Interviewer: The target is a DNA-binding transcriptional regulator from Gammaproteobacteria.

Target sequence: MKRRSIEPRQPRTQTEESLCRALLSMRTVAEMRDFLRDLCTPAEVEALVDRWSVVPHLLTATPYREIHELTAVSITTIGRVARYLNQGNGGYLAAVARAQHARKPRRAIGASREQGNALRVTNTSAKPIRPRRSPEVRA

Starting binder: SRRNLRVLRRSQRRYRAARTQAERVAVMSRFPRELGLLTKAEAAKETDEELGDLFEGVGATILRQQ

A model of the two together, with the target as the first chain:
Amino acid sequence: MKRRSIEPRQPRTQTEESLCRALLSMRTVAEMRDFLRDLCTPAEVEALVDRWSVVPHLLTATPYREIHELTAVSITTIGRVARYLNQGNGGYLAAVARAQHARKPRRAIGASREQGNALRVTNTSAKPIRPRRSPEVRA
Amino acid sequence: SRRNLRVLRRSQRRYRAARTQAERVAVMSRFPRELGLLTKAEAAKETDEELGDLFEGVGATILRQQ
Repeated sequence: MKRRSIEPRQPRTQTEESLCRALLSMRTVAEMRDFLRDLCTPAEVEALVDRWSVVPHLLTATPYREIHELTAVSITTIGRVARYLNQGNGGYLAAVARAQHARKPRRAIGASREQGNALRVTNTSAKPIRPRRSPEVRA
Repeated sequence: SRRNLRVLRRSQRRYRAARTQAERVAVMSRFPRELGLLTKAEAAKETDEELGDLFEGVGATILRQQ
């Protein structure tokens, strides 16, 4: 945890928005990668990559211990991603939706809605798409 | 599973009834052990924030499976 000797003059919301605008200004993967590498320590980049790598496994209901084995990401980090994927700000879901649309060819006029992809991860179905997510069984 | 839900419900009740932060941390530390997600030694290495994130994340997972 980083300790401050003084407090910033600007409100955190303003400085956070400025960073978000800088991120949005990147136009290629290469530009984004360079910016993230300049902005972050190597450990910070690794943590971001780890969190993102866990998302698709949670969307397919992969057991936590199996996710750990596949990704080397700690159980507590997996739990954090699960928390925010299910009860967060919607950022993970928005990013997933956009990544999937970028990979799909555009259909003719009248394109059908997207089905069976990551956007349908919600737990409202009586017949979940993924295996049960009992944490202790997933050892 | 019904066992996971019972463990979650008990842990949530204990969390709500706790009167100190130390008691809340103890609940959050024990929960993943009761589910086989962490050993006692592993849970002891985690920060309070990490245990809290895990508690909330696993809780959400269990509730979705109901």

Designer: Every structure and outcome here is computed, and none has been measured experimentally.

Interviewer: I'm thinking about S1R+E46D for the binder. Is it worth it?

Designer: Probably not; binding is predicted to fall. The binder's Ser1 has no steady contact, and arginine there only grazes target Glu136. In a binder loop, Glu46 hydrogen-bonds to target Thr76 and rests against it, and the shorter aspartate does both too. The pose shifts, but the contacts don't explain the loss.

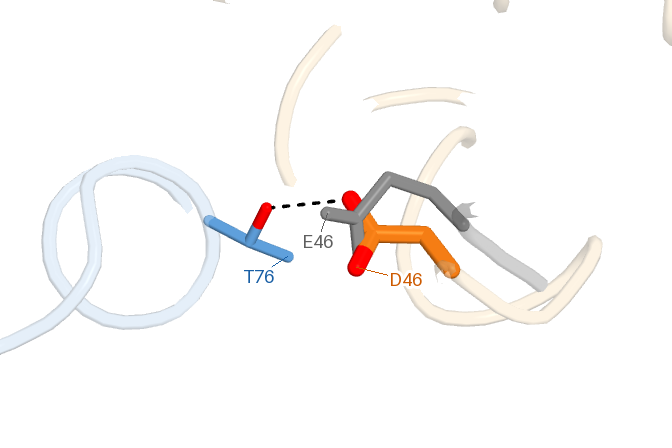
E46D beside target Thr76, with the old side chain gray, the new one orange and target residues blue. Dashes in these pictures mark polar contacts in a single prediction; some don't hold up in repeat predictions, and the text doesn't count them.

Interviewer: Should L37A+G57R go into affinity maturation?

Designer: No; it seems to undermine binding severely, and no reliable pose is predicted. The binder's loop residue Leu37 lightly touches target Tyr64, Arg65 and Ile75. Its Gly57, in helix 4, makes a backbone hydrogen bond to Tyr64. Glycine lets a helix approach closely, so arginine may not fit, though trimming the leucine could also contribute.

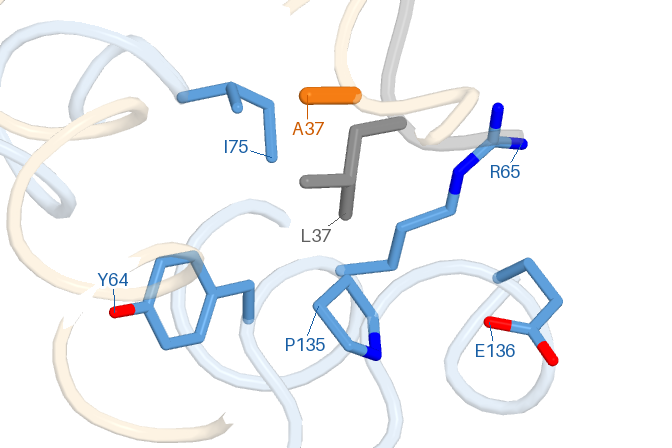
L37A, laid onto the earlier pose, near target Tyr64, Arg65 and Ile75.

Interviewer: Should I expect S1P+D53S+G57E to leave binding intact, or change it?

Designer: Expect a change, much for the worse, with no dependable pose. The binder's Asp53, in helix 4, forms salt bridges with target Arg80 and Arg83, which neutral serine cannot do. Glutamate also adds bulk at Gly57. Either could be responsible, while Ser1 has no lasting contact to lose.

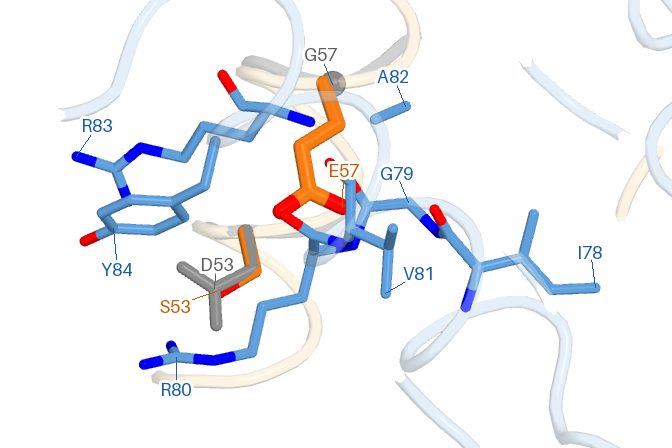
G57E and D53S, laid onto the earlier pose, near target Gly79, Arg80 and Arg83.

Interviewer: Is E46M+T61D worth trying?

Designer: Probably not; a steep drop in binding is predicted. The binder's Met46 loses the hydrogen bond to target Thr76 and hardly reaches it. In helix 4, Thr61 both hydrogen-bonds to target Tyr64 and packs against it; aspartate bonds to Tyr64 and Asn86 but gives up the packing. The pose moves and binder Leu54 leaves Thr76, so the extra bond apparently cannot repay those losses.

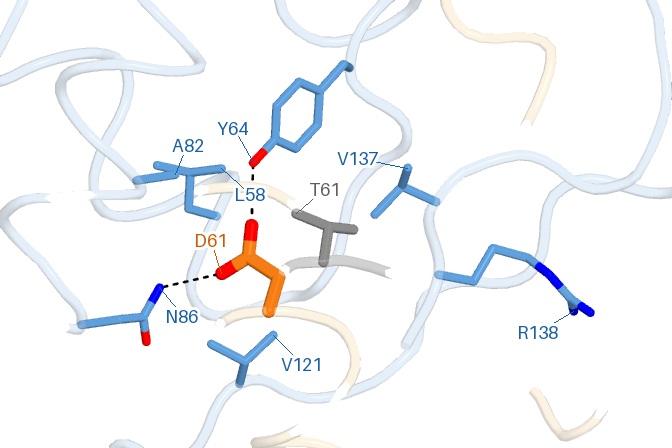
T61D with target Tyr64, Ala82 and Asn86.

Interviewer: Would you put R14A+V58M into a maturation round?

Designer: Yes; it seems to boost predicted binding, and this mutant becomes the current lead. Binder position 14, in helix 1, has no steady target contact either way. In helix 4, Met58 lies against target Tyr64, as valine does. Its longer, flexible chain may fit the ring better, and in the shifted pose binder Leu37 and Leu54 pack there too. Still, neither swap is tested alone.

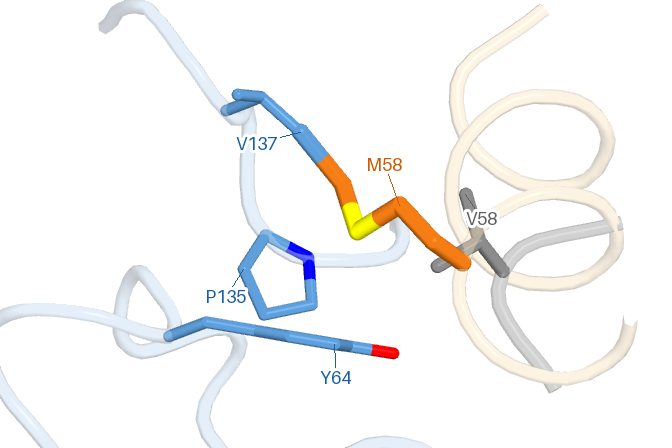
V58M with target Tyr64, Pro135 and Val137.

Interviewer: Does I62F+Q66K change the current lead's binding?

Designer: It is predicted to weaken it greatly. Both positions lie near the binder's C-terminus, and neither holds a steady target contact before or after. Yet the pose shifts, and binder Leu37 and Thr61 stop packing against target Tyr64. The harm looks indirect.

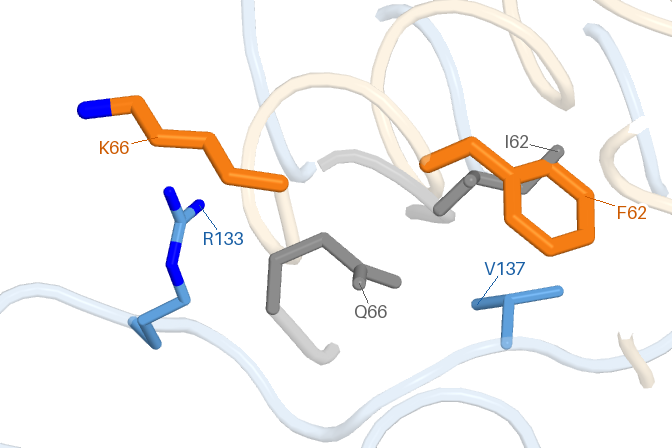
Q66K and I62F near target Arg133 and Val137.

Interviewer: What about L54M+A60S? Is that worthwhile?

Designer: Probably not; predicted binding falls sharply, and the complex has no trustworthy pose. In helix 4, the binder's Leu54 spans target Tyr64, Ile75 and Thr76, while Ala60 sits against target Asn86 and Gln87. Methionine may lack the shape for that first patch, or serine, a poorer helix former, may unsettle the second.

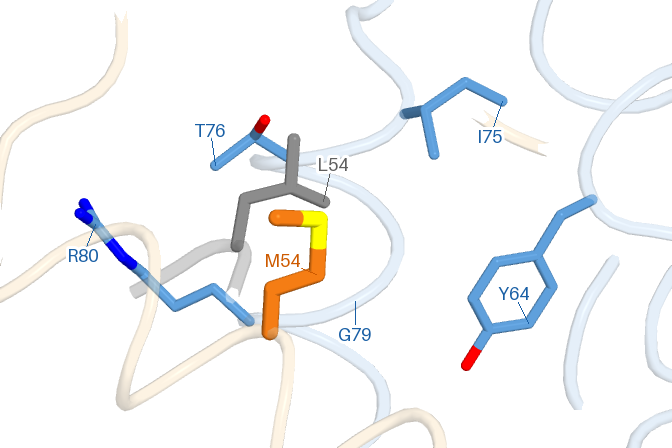
L54M with target Tyr64, Ile75 and Thr76.

Interviewer: Does E50A+M58Y+T61W belong in affinity maturation?

Designer: No; it seems to cut modelled binding heavily. In helix 4, the binder's Ala50 still contacts target Thr76, as glutamate does. Tyr58 and Trp61 both lie against target Tyr64 and reach target Pro135 and Ala61, respectively. But position 61 loses its hydrogen bond, the pose moves, and binder Leu37 comes off Tyr64. Two large rings may crowd this spot.

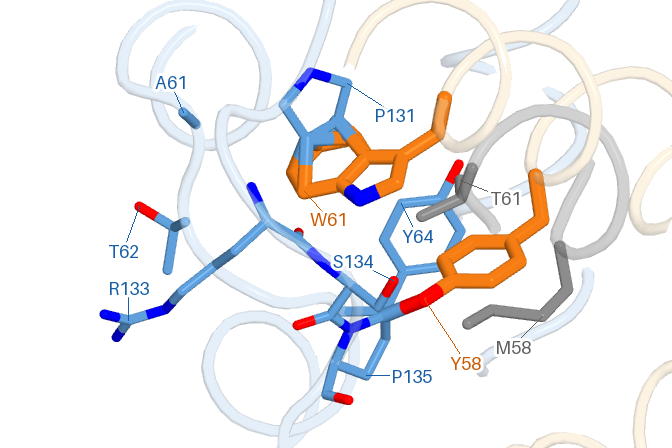
T61W and M58Y with target Ala61, Tyr64 and Pro135.

Interviewer: Would E34Y+E46R+Q65M leave binding as it is?

Designer: No, expect it to be far worse, with no credible pose. The binder's Glu34, in helix 2, has no steady contact, and Gln65 only brushes target Ser134. My suspicion falls on E46R, which replaces a hydrogen-bond partner of target Thr76 and brings positive charge toward an arginine-rich surface, though the three swaps can't be separated.

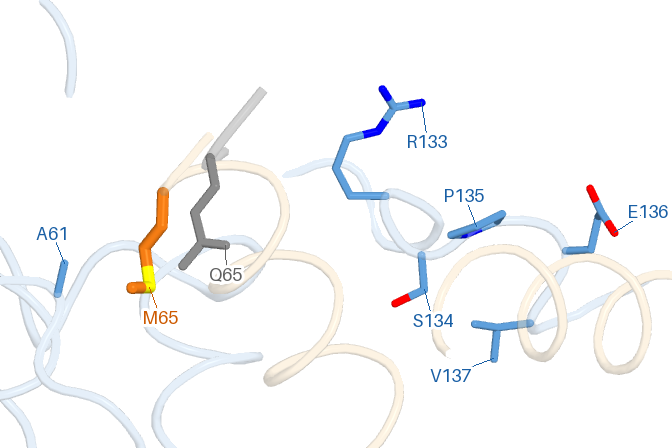
Q65M near target Arg133, Ser134 and Pro135.

Interviewer: I'm considering E50S+E56K+G57M. Is it worth making?

Designer: Probably not; a large loss of binding is predicted, without a reliable pose. The binder's Glu50 rests on target Thr76 and Glu56 on target Arg83, which could repel a lysine. Methionine also fills the space Gly57 leaves open. Arginine, glutamate and methionine there all accompany a lost pose, suggesting a size limit, although each comes with other swaps.

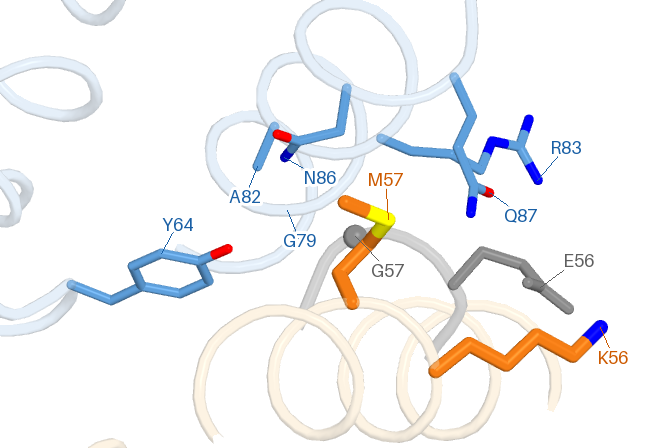
G57M and E56K with target Tyr64, Gly79 and Arg83.

Interviewer: Should D53E+M58V+A60L be taken into maturation?

Designer: No; it seems to damage predicted binding badly. The binder's Glu53 keeps the salt bridge to target Arg80 but loses the one to Arg83. Leu60 adds contact with Arg83 while retaining Asn86 and Gln87. Val58 still meets target Tyr64, but binder Leu54 leaves that ring as the pose shifts. Keeping the charge at 53 may not suffice if the reach changes.

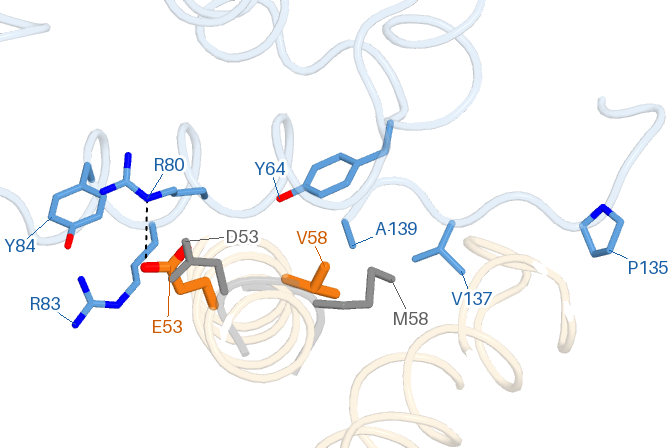
D53E and M58V with target Tyr64, Arg80 and Arg83.

Interviewer: Will L54I+T61L+Q65R preserve binding or alter it?

Designer: Alter it, very much for the worse in the prediction, which finds no convincing pose. Isoleucine branches closer to the backbone than the binder's Leu54 and may fit target Tyr64, Ile75 and Thr76 poorly. Leucine lacks the hydroxyl that binder Thr61 offers Tyr64. Gln65 has only a glancing contact to lose.

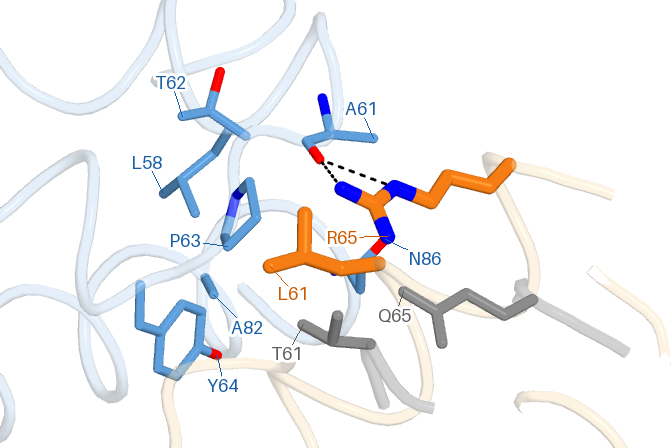
T61L and Q65R near target Ala61, Tyr64 and Asn86.

Interviewer: Is L35Q+D53W+T61Y worth a try?

Designer: Probably not; binding is predicted to drop a long way, despite new contacts. The binder's Gln35, in helix 2, now grazes target Arg65. Trp53 lies against target Arg80, Arg83 and Tyr84 but cannot form salt bridges. Tyr61 packs against target Leu58, Ala61 and Tyr64, trading its Tyr64 hydrogen bond for bonds to the target backbone at Ala61 and Thr62.

In the shifted pose, binder Leu37 gains target Ile75 and Glu56 pairs with Arg83. However, binder Glu46 loses its bond to target Thr76, and Glu50 and Leu54 lift off it. The bulky rings may pull the binder away from that anchor.

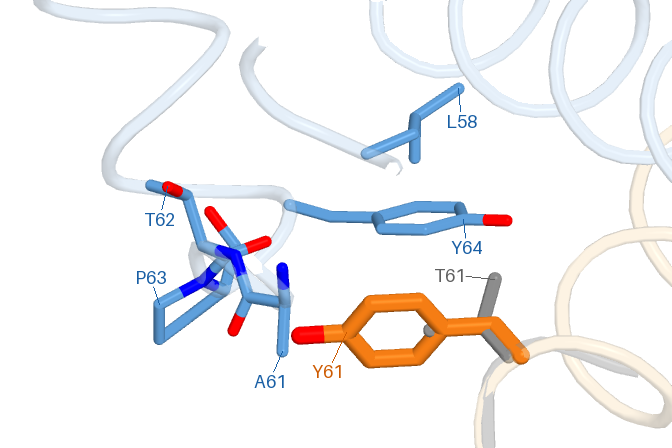
T61Y, with the old binder laid onto the new pose, near target Leu58, Ala61, Thr62 and Tyr64.

Interviewer: Should P32F+A43S+E50Q enter the maturation round?

Designer: Yes; it seems to strengthen predicted binding, so this mutant is now the current lead. Binder positions 32 and 43, in helices 2 and 3, have no steady target contact before or after. Gln50 rests against target Thr76 just as glutamate does, with similar size but no charge. The contacts don't reveal why it improves, or which swap matters.

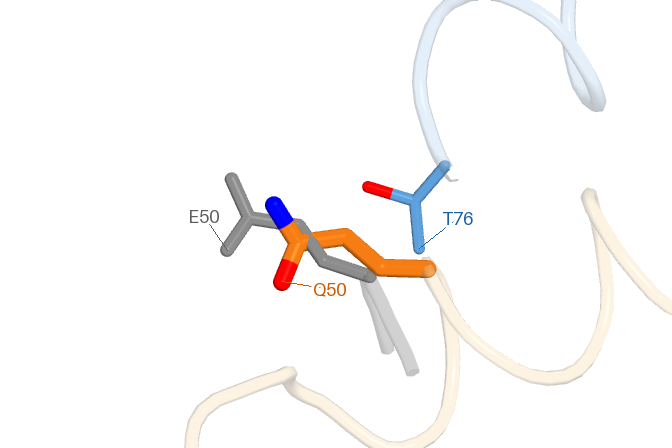
E50Q beside target Thr76.

Interviewer: Should I expect D53A+R64M to affect binding?

Designer: Yes, it is expected to get worse. The binder's Ala53 still touches target Arg80 but loses both salt bridges. Late in helix 4, binder Arg64 hydrogen-bonds to target Asn86 and the Lys127 backbone, and packs against Asn86 and Pro128; methionine merely skims Asn86. As the pose shifts, binder Glu56 gains a salt bridge to target Arg83, perhaps softening the loss.

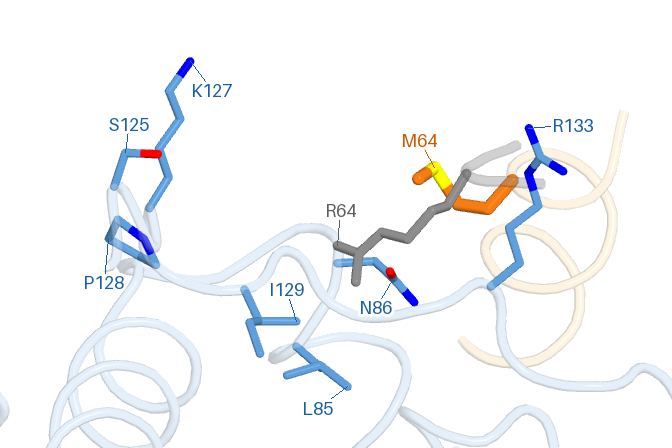
R64M with target Asn86, Lys127 and Pro128.

Interviewer: How about E42M+M58Q+R64L? Is it worth it?

Designer: Probably not; predicted binding plunges, and no pose is dependable. The binder's Glu42, in helix 3, has only slight contact with target Arg65. More likely causes are polar glutamine replacing binder Met58 against target Tyr64, and leucine being unable to make binder Arg64's hydrogen bonds.

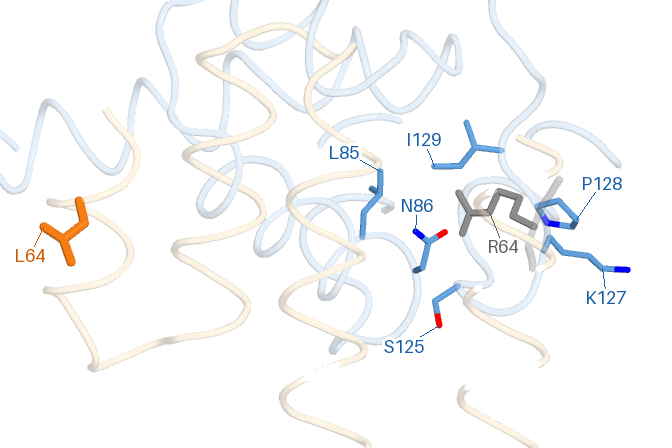
R64L, laid onto the earlier pose, near target Asn86, Lys127 and Pro128.

Interviewer: Would you advance L38M+D53E+M58V to maturation?

Designer: No; it seems to undercut binding drastically, with no reliable pose predicted. The binder's loop residue Leu38 packs against target Ile75, and methionine changes that shape. D53E and M58V also appear together in an earlier mutant that fares badly, which casts suspicion on the pair without singling out either.

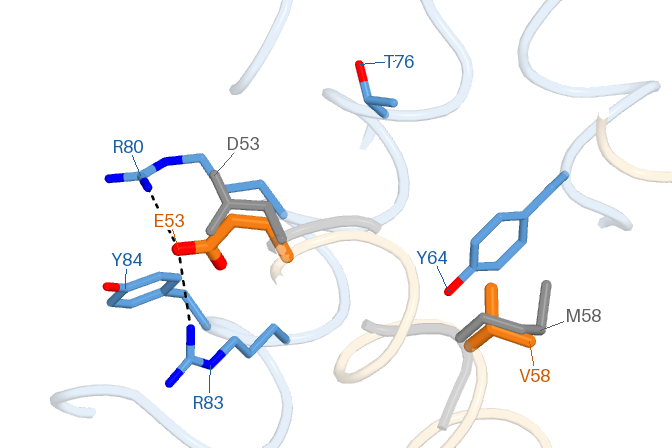
D53E and M58V with target Tyr64, Thr76, Arg80 and Arg83.

Interviewer: Does L54F+M58R+R64Y keep binding intact, or change it?

Designer: It changes it, far for the worse by prediction, leaving no credible pose. Phenylalanine may be too broad for binder Leu54's place among target Tyr64, Ile75 and Thr76. Arginine puts charge into binder Met58's nonpolar contact, and tyrosine is unlikely to reproduce binder Arg64's bonds. Any of these could contribute.

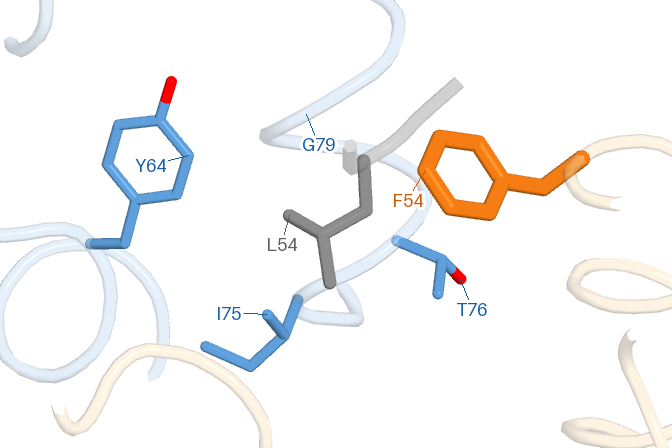
L54F, laid onto the earlier pose, near target Tyr64, Ile75 and Thr76.

Interviewer: Which design comes out best overall?

Designer: The one carrying R14A+P32F+A43S+E50Q+V58M. It is predicted to bind far better than the start, with a confidently modelled interface.

Final binder: SRRNLRVLRRSQRAYRAARTQAERVAVMSRFFRELGLLTKAESAKETDEQLGDLFEGMGATILRQQ

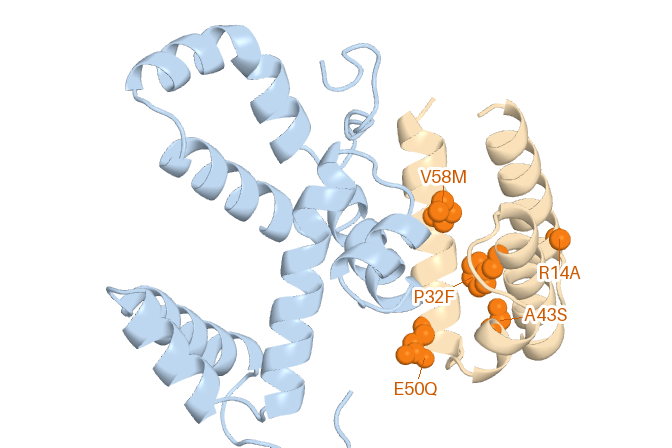
The final complex, with the target pale blue, the binder pale orange and side chains that differ from the start as orange spheres.

Interviewer: What does this target want from a binder?

Designer: The predictions favor an interface carried by helix 4, helped by nearby loop residues. Around target Tyr64 and Ile75, they favor nonpolar side chains of moderate size: binder Leu37, Leu38, Leu54 and Met58. Binder Gly57 allows a close backbone approach to Tyr64, and Thr61 supplies both packing and a hydrogen bond.

At target Thr76, they favor a hydrogen bond from binder Glu46, with Gln50 and Leu54 packed alongside. Target Arg80 and Arg83 suit acidic partners: binder Asp53 bridges both, Glu49 pairs with Arg80, and Glu56 rests against Arg83. Farther along, the binder's small Ala60 fits against target Asn86 and Gln87, and its Arg64 bonds to Asn86 and the Lys127 backbone.

They disfavor long side chains at binder position 57, large rings at 61, reshaping Leu54, replacing Asp53 or Arg64, and positive charge at 46 or 56. Since every mutant combines swaps, these preferences are inferences. Above all, the predictions favor keeping the grip on target Tyr64 and Thr76 together over adding contacts elsewhere.